Editing a minibinder against a LAGLIDADG homing endonuclease protein

The target is a LAGLIDADG homing endonuclease domain-containing protein from Burkholderiales.

Target sequence: MTGKNYDLSIAITKSAAMRYIAETAGHGYHLFQAGTVSAEKVLQLIEKFDKQYRVLATRGMRDNDRLRGRSCARLVLFPKDSYPVERPEREWLFWLMATDGIGTLASEKCTLDARQPATRLPWLKQYNLVSRPVRRRNGELAYVWTWVMQEHYIARWRHVLTKAAGRVRSSKERKPDFLIKLVESLRRVPGFQGINRQKKALIMNADIPRLWHTELNLQLLGTVVNKSLPVFSPEHTVVSMLGNAKLRSTDA

Starting binder: DDMEELVKEILDLLFELYEVVEKKGKKPSDFAFKAFDFLMFDDDPTEKDLKEYLKYLKKLLKKIEKN

Here is the predicted structure of the unmutated complex.
């Protein structure tokens, strides 16, 4: 055997990546390091983390490690979104996540704990991963992992919604096209439970006149991300995306 | 800080742009919505990008107010 393939599957969408991270935390991967890496170095990062933490281990290998009390690690990679223009040289986000147990990542001082409010797992400056308690049918307390918007991101939404709703109240009348588009855009923020509670609070606090509530379709604001959609596809990997970016950058 | 001040200023101009366009009975341009989507959904807008959008929106607003 001449070499190891240091490739990794990538979630097909941002909301799929967010769902996978939350599910990974729900399987006990509460310890983490997060950051960014350049496109030129992302394959080196995969190799480094696999050599150090076995991030490419199979499910069977991870199950065996858990039986022995060892910390297991996962690596999540996702290229940064760019609107309106796609940037072929943009950075990649990474989350190196691990379970409690014996192992190098779990022992490192720079490793953070997503269970602690001071060190929540972030999606850059927009979202934080949080856990909340829920009561199961048998009365036992369990924890569900979900995403919330960060405060400054909420402040941006509050700012525009408050201004748009205020204009609608003072103008008395025209169809509120800007407010309609704002609500449509807010609906596109990923529909995780924590985010959806924040969306509802944003709308309630904007004090939108009741005569517009039906036209704005406010009942649709809490649409939940579709858990039945696949997170990964076979063709969607780090290597394939790096190859596609090179083809685009060589166009004349 | 400086980035959030730029974001607020751009958002205020987008709101003003929509008001001026509505008063004239016209429809907002697709670019104004792309600028809003950039501000709210791009993971990593640069300060240069924000300043370029701010300049563009100011020019667009002046052009629309003249017509």
């Amino acid at each position: 055997m001449t070499g190891k393939n240091y490739d990794l599957s990538i979630a097909i969408t941002k909301s799929a990546a967010m769902r996978y991270i939350a599910e990974t935390a729900g399987h006990g991967y509460h310890l983490f390091q997060a950051g960014t890496v350049s496109a030129e170095k992302v394959l080196q990062l995969i190799e480094k983390f696999d050599k150090q933490y076995r991030v490419l281990a199979t499910r069977g290998m991870r199950d065996n490690d858990r039986l022995r009390g060892r910390s297991c690690a996962r690596l999540v990679l996702f290229p940064k979104d760019s609107y309106p223009v796609e940037r072929p040289e943009r950075e990649w986000l990474f989350w190196l996540m691990a379970t409690d147990g014996i192992g190098t990542l779990a022992s490192e001082k720079c490793t953070l704990d997503a269970r602690q409010p001071a060190t929540r797992l972030p999606w850059l400056k927009q979202y934080n991963l949080v856990s909340r308690p829920v009561r199961r049918r048998n009365g036992e307390l369990a924890y569900v992992w979900t995403w919330v918007m960060q405060e400054h991101y909420i402040a941006r939404w509050r700012h525009v919604l408050t201004k748009a709703a205020g204009r609608v109240r003072s103008s008395k009348e025209r169809k509120p096209d800007f407010l309609i588009k704002l609500v449509e855009s807010l609906r596109r923020v990923p529909g995780f439970q924590g985010i959806n509670r924040q969306k509802k609070a944003l709308i309630m606090n904007a004090d939108i006149p009741r005569l517009w509530h039906t036209e704005l379709n406010l009942q649709l604001l809490g649409t939940v991300v579709n858990k039945s959609l696949p997170v990964f596809s076979p063709e969607h990997t780090v290597v394939s995306m790096l190859g596609n970016a090179k083809l685009r950058s060589t166009d004349a | 800080d400086d980035m959030e001040e730029l974001v607020k200023e751009i958002l205020d101009l987008l709101f003003e742009l929509y008001e001026v366009v509505e008063k004239k009975g016209k429809k907002p341009s697709d670019f104004a919505f792309k600028a809003f989507d950039f501000l709210m959904f791009d993971d990593d807008p640069t300060e240069k990008d924000l300043k370029e959008y701010l300049k563009y929106l100011k020019k667009l607003l002046k052009k629309i107010e003249k017509n």

All structures and binding changes here are computational predictions, unconfirmed by measurement.

The first variant changes the binder's glutamate 22 to arginine, methionine 40 to tryptophan and aspartate 42 to tyrosine. Glu22 lies near the target's like-charged Asp177, Met40 rests on target Arg156 and Trp157, and Asp42 hydrogen-bonds to the backbone of target Tyr83. Introducing these edits decreases predicted affinity, so the starting design remains the template for further edits. Arg22 pairs with target Glu173 and Tyr42 meets Ser82 and Tyr83, but Trp40 gives up methionine's contacts, which may outweigh both.

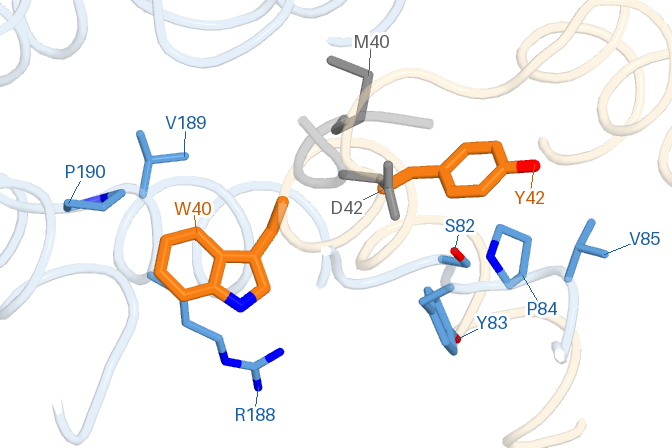
Methionine 40 to tryptophan and aspartate 42 to tyrosine near target Tyr83 and Arg188, with old side chains gray, new ones orange and target residues blue. Each close-up shows one of several predicted models, with close polar atoms joined by dashes; the description keeps to bonds found in a majority of the models.

Next come lysine 8 to phenylalanine, glutamate 19 to valine and aspartate 42 to asparagine. Lys8 grazes target His159, Glu19 forms a salt bridge with Arg167, and Asp42 bonds to Tyr83. The edits boost predicted affinity, and this becomes the template. Phe8 covers target Ala155, Arg156 and His159, Val19 still touches Arg167, and Asn42 keeps the backbone bond. The ring's added packing is a plausible cause, though no edit is tested alone.

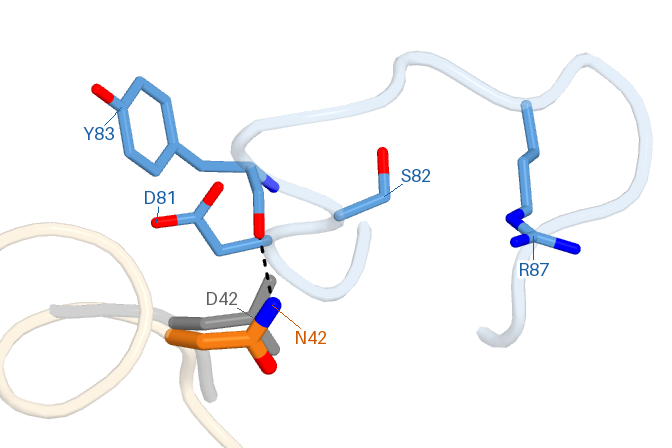
Aspartate 42 to asparagine beside target Ser82 and Tyr83.

Another variant combines leucine 14 to arginine, leucine 39 to tyrosine and aspartate 43 to serine. Leu14 brushes target Phe178, Leu39 makes a backbone hydrogen bond to Arg156, and Asp43 engages the target's Lys14 and Trp123. Following these edits, predicted binding is greatly reduced. The binder shifts, Tyr39 meets target Ser82 and Tyr83, and Ser43 makes only faint contact. The binder's Phe33 also leaves target Phe178, Lys181 and Leu182, suggesting a widespread disturbance.

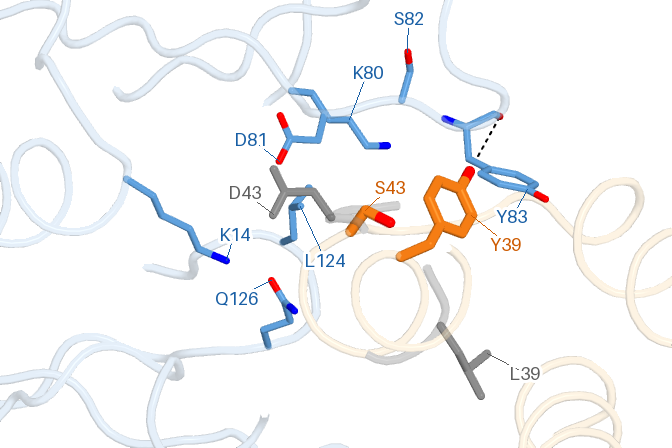
Aspartate 43 to serine and leucine 39 to tyrosine near target Lys14, Asp81 and Tyr83.

In the binder's second helix, phenylalanine 33 to tryptophan replaces a ring lying against target Phe178, Lys181 and Leu182. The computed verdict is a gain, and Trp33 joins the template. It touches Phe178 and Lys181 but no longer Leu182, so the contacts alone do not explain the gain. The broader ring may cover this largely nonpolar patch better.

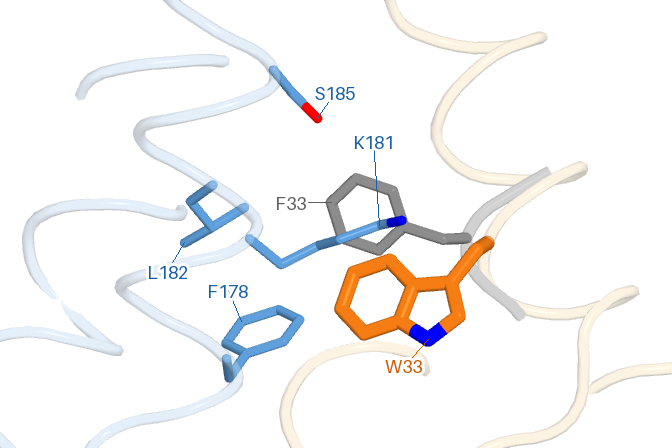
Phenylalanine 33 to tryptophan against target Phe178, Lys181 and Leu182.

Aspartate 43 to proline alters a binder loop residue that pairs with target Lys14 and hydrogen-bonds to Trp123, close to the like-charged Asp81. Predicted affinity roughly matches the template's, and the template stays. Pro43 sits against target Asp81, Leu124 and Gln126. Packing and relief from repulsion may offset the lost polar bonds.

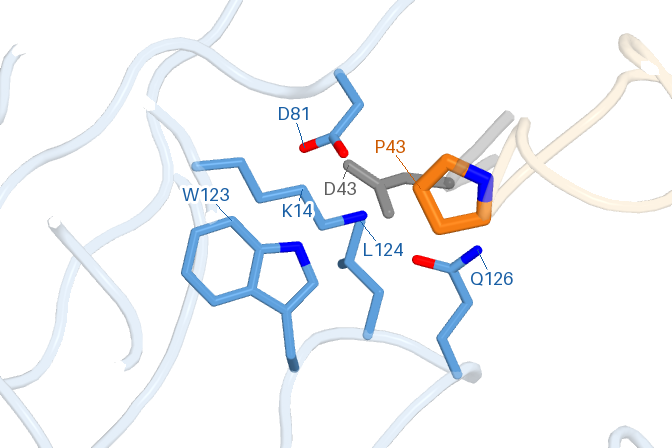
Aspartate 43 to proline among target Lys14, Asp81, Trp123 and Leu124.

Valine 7 to glutamate comes with phenylalanine 36 to tryptophan and leucine 39 to tryptophan. Val7 and the Leu39 backbone contact target Arg156, while Phe36 rests on Trp157 and Leu182. Introducing the three sharply decreases predicted affinity. Glu7 bridges to Arg156, but the binder's Glu4 loses its own bridge there. Trp39 keeps the backbone bond, while Trp36 leaves target Trp157 for Val160 and Phe178. The charge swap may add little, and the rings may fit poorly.

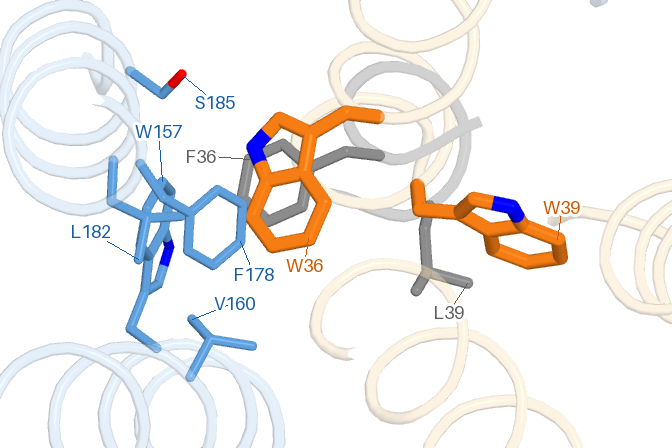
Phenylalanine 36 to tryptophan and leucine 39 to tryptophan, with target Trp157, Val160 and Leu182.

The next edits are glutamate 4 to lysine, leucine 11 to methionine and aspartate 43 to glutamate. Glu4 pairs with target Arg156, Leu11 leans on that arginine, and Asp43 binds Lys14 and Trp123. The combination severely compromises predicted affinity. Glu43 keeps both bonds and Met11 reaches target His159 and Val160, but Lys4 finds no stable partner. Replacing a salt bridge with a positive charge near arginine probably contributes.

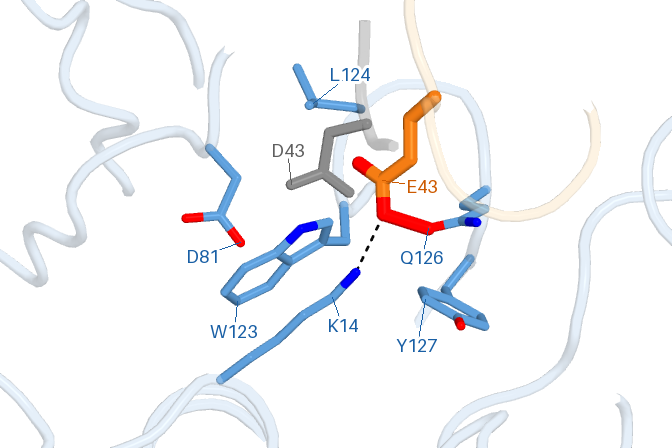
Aspartate 43 to glutamate beside target Lys14, Trp123 and Leu124.

Aspartate 43 to glutamate returns with glutamate 22 to serine and phenylalanine 36 to histidine. Asp43 holds target Lys14 and Trp123, Glu22 faces the acidic Glu173 and Asp177, and Phe36 touches Trp157 and Leu182. Afterward, predicted binding is essentially unaltered, so the template stays. Ser22 removes a repulsion, His36 keeps target Trp157 and hydrogen-bonds to Ser185, and Glu43 retains its bonds. This suggests that positions 4 and 11 mattered more in the previous variant.

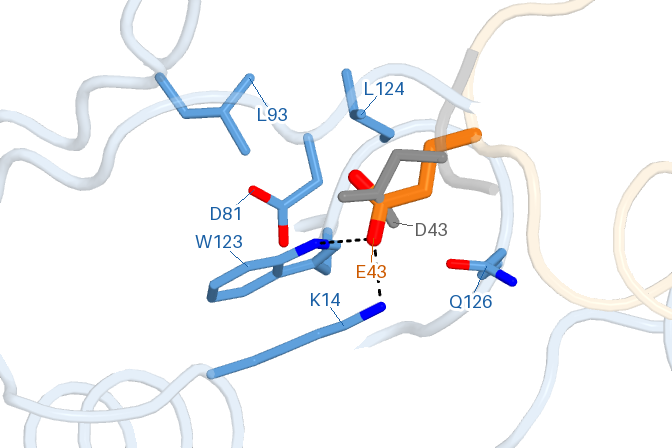
Aspartate 43 to glutamate with target Lys14, Asp81 and Trp123.

Valine 7 to serine is combined with valine 19 to tryptophan and phenylalanine 41 to tyrosine. The valines touch target Arg156 and Arg167 respectively, and Phe41 nestles among Trp157, Ser185, Arg188 and Val189. The computed verdict is a large loss. Ser7 hydrogen-bonds to Arg156, Trp19 stays on Arg167, and Tyr41 bonds to Ser185 but leaves Trp157. New hydrogen bonds may not repay lost nonpolar packing.

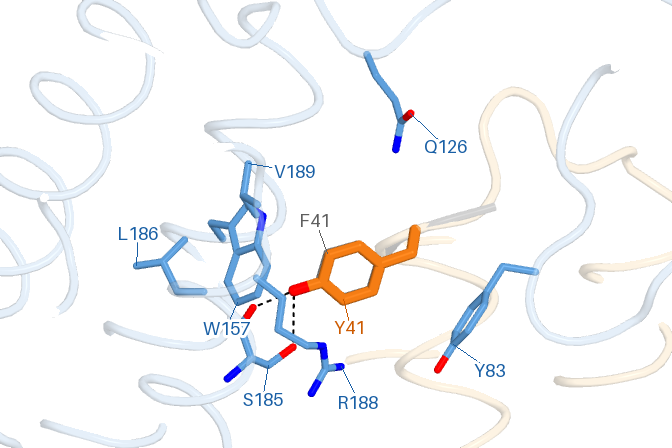
Phenylalanine 41 to tyrosine among target Trp157, Ser185, Arg188 and Val189.

Aspartate 37 to glutamate lengthens a second-helix side chain that forms a salt bridge with target Arg188. Predicted affinity decreases relative to the template. The bridge survives, so the contacts give no clear cause. A longer, more flexible side chain may cost more to hold in place.

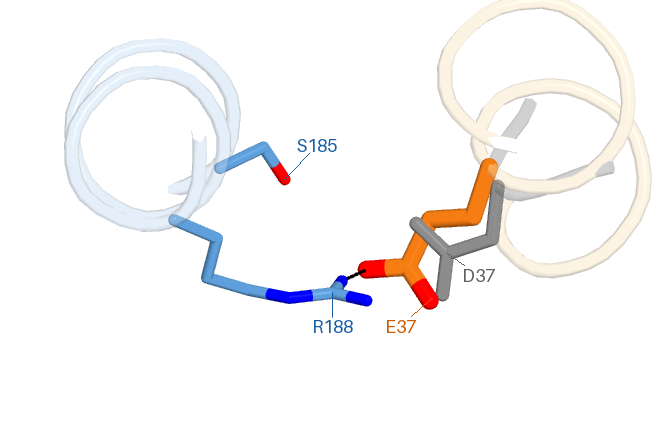
Aspartate 37 to glutamate beside target Ser185 and Arg188.

Leucine 11 to phenylalanine enlarges a first-helix residue resting on target Arg156. Introducing it greatly decreases predicted affinity. Phe11 touches Arg156, His159 and Val160, yet these extra contacts bring no benefit. The site probably suits leucine's size and shape better than a rigid ring.

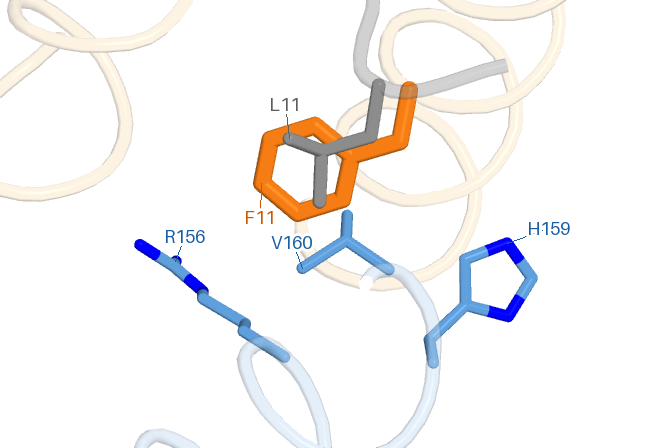
Leucine 11 to phenylalanine against target Arg156, His159 and Val160.

Methionine 40 to glutamate replaces a second-helix residue that lies on target Arg156 and Trp157 and makes backbone hydrogen bonds with Gln126 and Tyr153. The edit severely compromises predicted affinity. Only the Gln126 bond remains, the binder moves, and its Trp33 leaves target Phe178 and Lys181. Methionine's flexible, nonpolar chain seems to seat the helix in a way a carboxylate cannot.

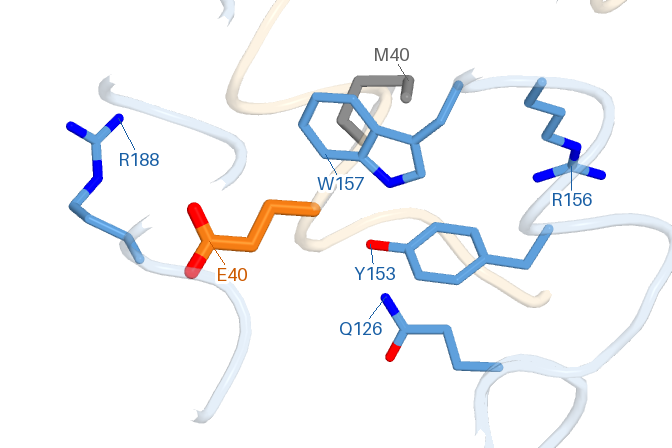
Methionine 40 to glutamate near target Gln126, Tyr153, Arg156 and Trp157.

Leucine 14 to arginine now appears alone, where the binder's leucine just brushes target Phe178. Following the edit, predicted binding is reduced. Arg14 does reach Phe178 but gains no salt bridge, and an unpaired charge may be unwelcome beside that ring.

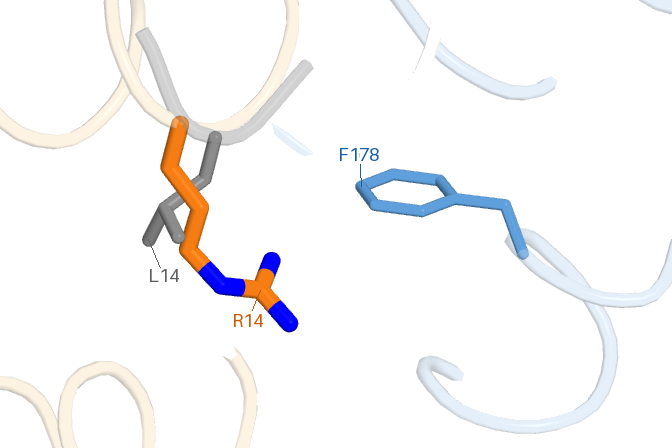
Leucine 14 to arginine beside target Phe178.

Leucine 14 to glutamine accompanies phenylalanine 15 to isoleucine and aspartate 37 to serine. Leu14 skims target Phe178, Phe15 spans Lys163, Arg167 and Phe178, and Asp37 pairs with Arg188. The computed verdict is a heavy loss. Ile15 keeps those neighbors and adds Val160, but Gln14 has no lasting contact and Ser37 cannot form the salt bridge. The binder's Asp43 also loses its bonds, so the cost may be spread across several sites.

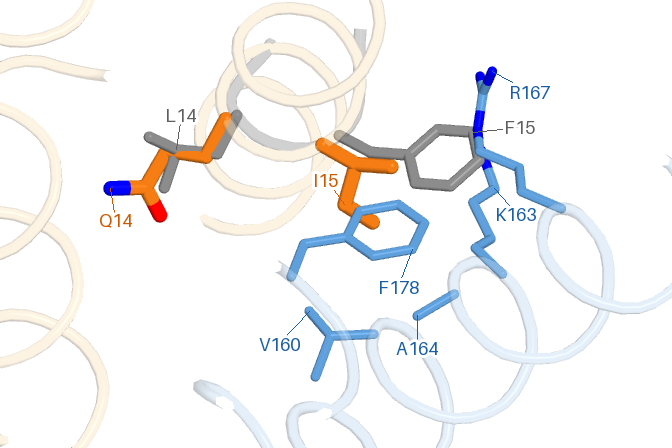
Phenylalanine 15 to isoleucine and leucine 14 to glutamine near target Lys163, Arg167 and Phe178.

Aspartate 37 to serine recurs with leucine 11 to glutamate and phenylalanine 41 to lysine. Asp37 pairs with target Arg188, Leu11 touches Arg156, and Phe41 sits between Trp157 and Val189. Predicted affinity falls far below the template's. No reliable bound arrangement emerges, so new contacts cannot be described. Charging two nonpolar positions while removing a salt bridge is plausibly too disruptive.

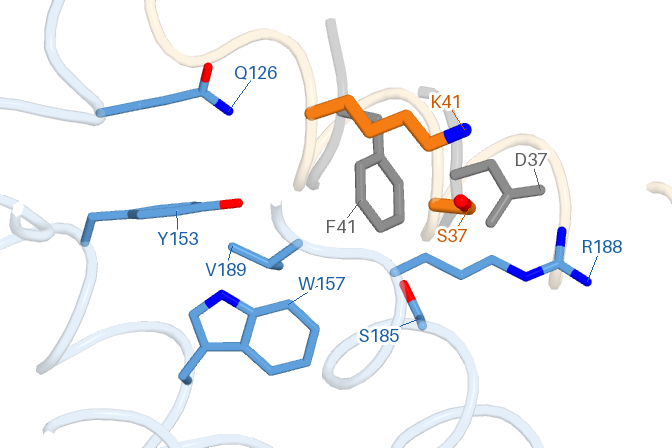
Phenylalanine 41 to lysine and aspartate 37 to serine, with target Trp157, Arg188 and Val189.

Another variant makes aspartate 1 to serine, leucine 14 to isoleucine and glutamate 22 to glutamine. Asp1 has no stable partner, Leu14 grazes target Phe178, and Glu22 faces Glu173 and Asp177. Introducing these edits increases predicted affinity, and all three enter the template. Ser1 stays free, Ile14 settles on Phe178, and Gln22 trades repulsion for a hydrogen bond to Arg167. Either of the latter two changes could be responsible.

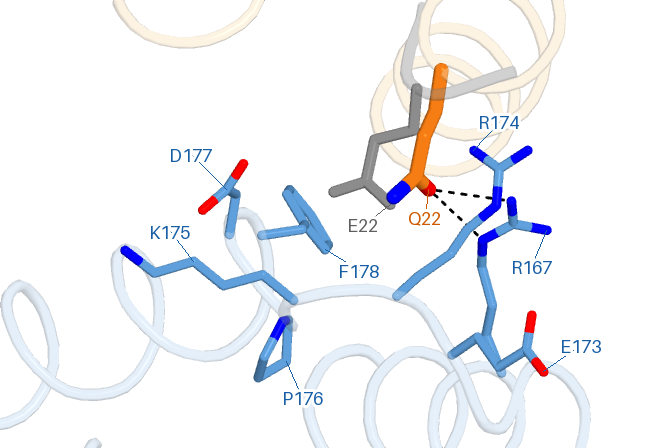
Glutamate 22 to glutamine near target Arg167, Glu173 and Asp177.

Glutamate 4 to glutamine comes with leucine 11 to aspartate and aspartate 49 to glutamate. Glu4 pairs with target Arg156, Leu11 covers Arg156 and Val160, and Asp49, in the third helix, skims Arg87. The edits greatly compromise predicted affinity. Gln4 bonds to the backbone of target His152, Asp11 takes over the Arg156 bridge, and Glu49 has no steady partner. The binder's Ile14 and Gln22 lose their contacts too. A salt bridge seems a poor substitute for leucine's fit.

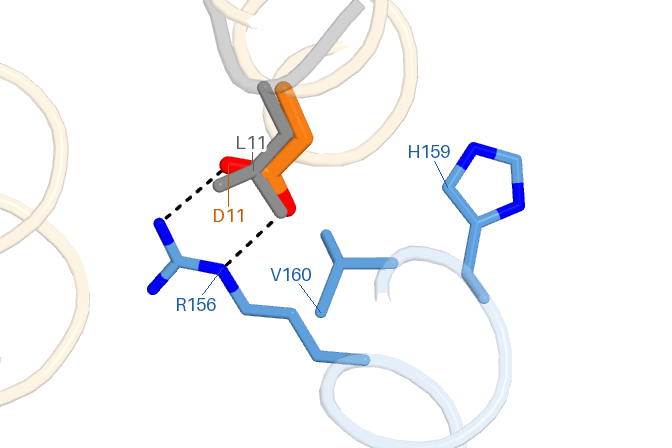
Leucine 11 to aspartate against target Arg156, His159 and Val160.

Phenylalanine 8 to aspartate is combined with tryptophan 33 to glutamate and methionine 40 to tyrosine. Phe8 covers target Ala155, Arg156 and His159, Trp33 covers Phe178, Lys181 and Leu182, and Met40 lies on Arg156 and Trp157. Following these edits, predicted binding is strongly reduced. The binder shifts: Asp8 bonds to His159 and Lys163, Glu33 hardly reaches Lys181, and Tyr40 moves to Arg188 and Val189. Giving up three packing sites probably outweighs the new bonds.

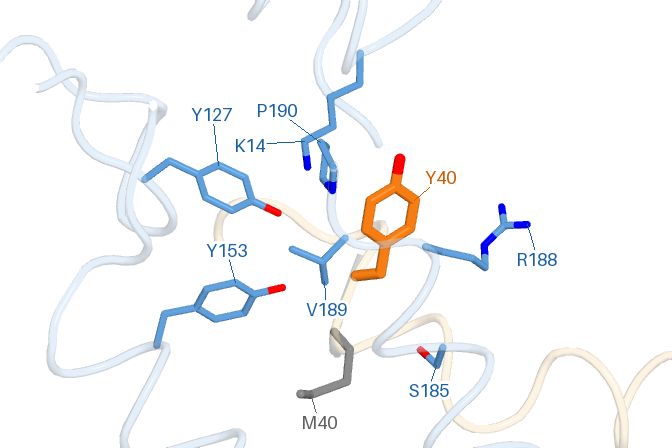
Methionine 40 to tyrosine near target Lys14, Arg188 and Val189.

The best design carries Ser1, Phe8, Ile14, Val19, Gln22, Trp33 and Asn42. It is predicted to bind far better than the start, with a confidently modelled interface.

Final binder: SDMEELVFEILDLIFELYVVVQKKGKKPSDFAWKAFDFLMFNDDPTEKDLKEYLKYLKKLLKKIEKN

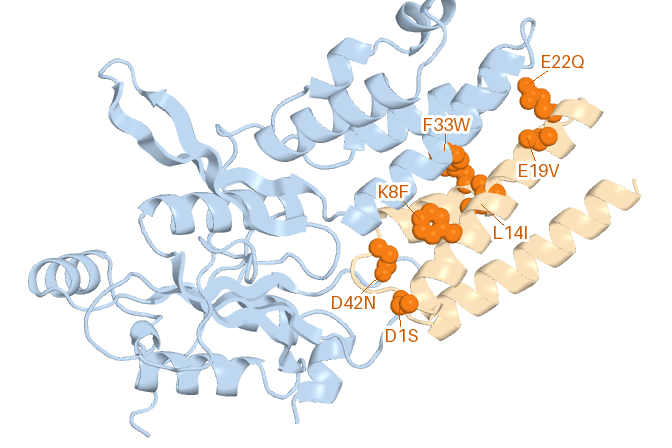
The final complex, with the target pale blue, the binder pale orange and side chains that differ from the start as orange spheres.

Against this target, the predictions favor well-fitted nonpolar side chains along its helices. The binder's Val7, Phe8 and Leu11 cover the stretch from target Ala155 to Val160. Ile14, Phe15, Tyr18 and Trp33 surround target Phe178, while Phe36, Met40 and Phe41 gather around Trp157. Single edits most directly support leucine at 11, tryptophan at 33, aspartate at 37 and methionine at 40.

The favored design also pairs binder Glu4, Asp12 and Asp37 with target Arg156, Lys163 and Arg188, and keeps position 22 neutral and polar near the target's acidic residues. Position 43 is more forgiving, accepting proline. The predictions argue against a ring at 11, arginine at 14, a longer acid at 37 and glutamate at 40, and more tentatively against trading any nonpolar anchor for a new polar bond.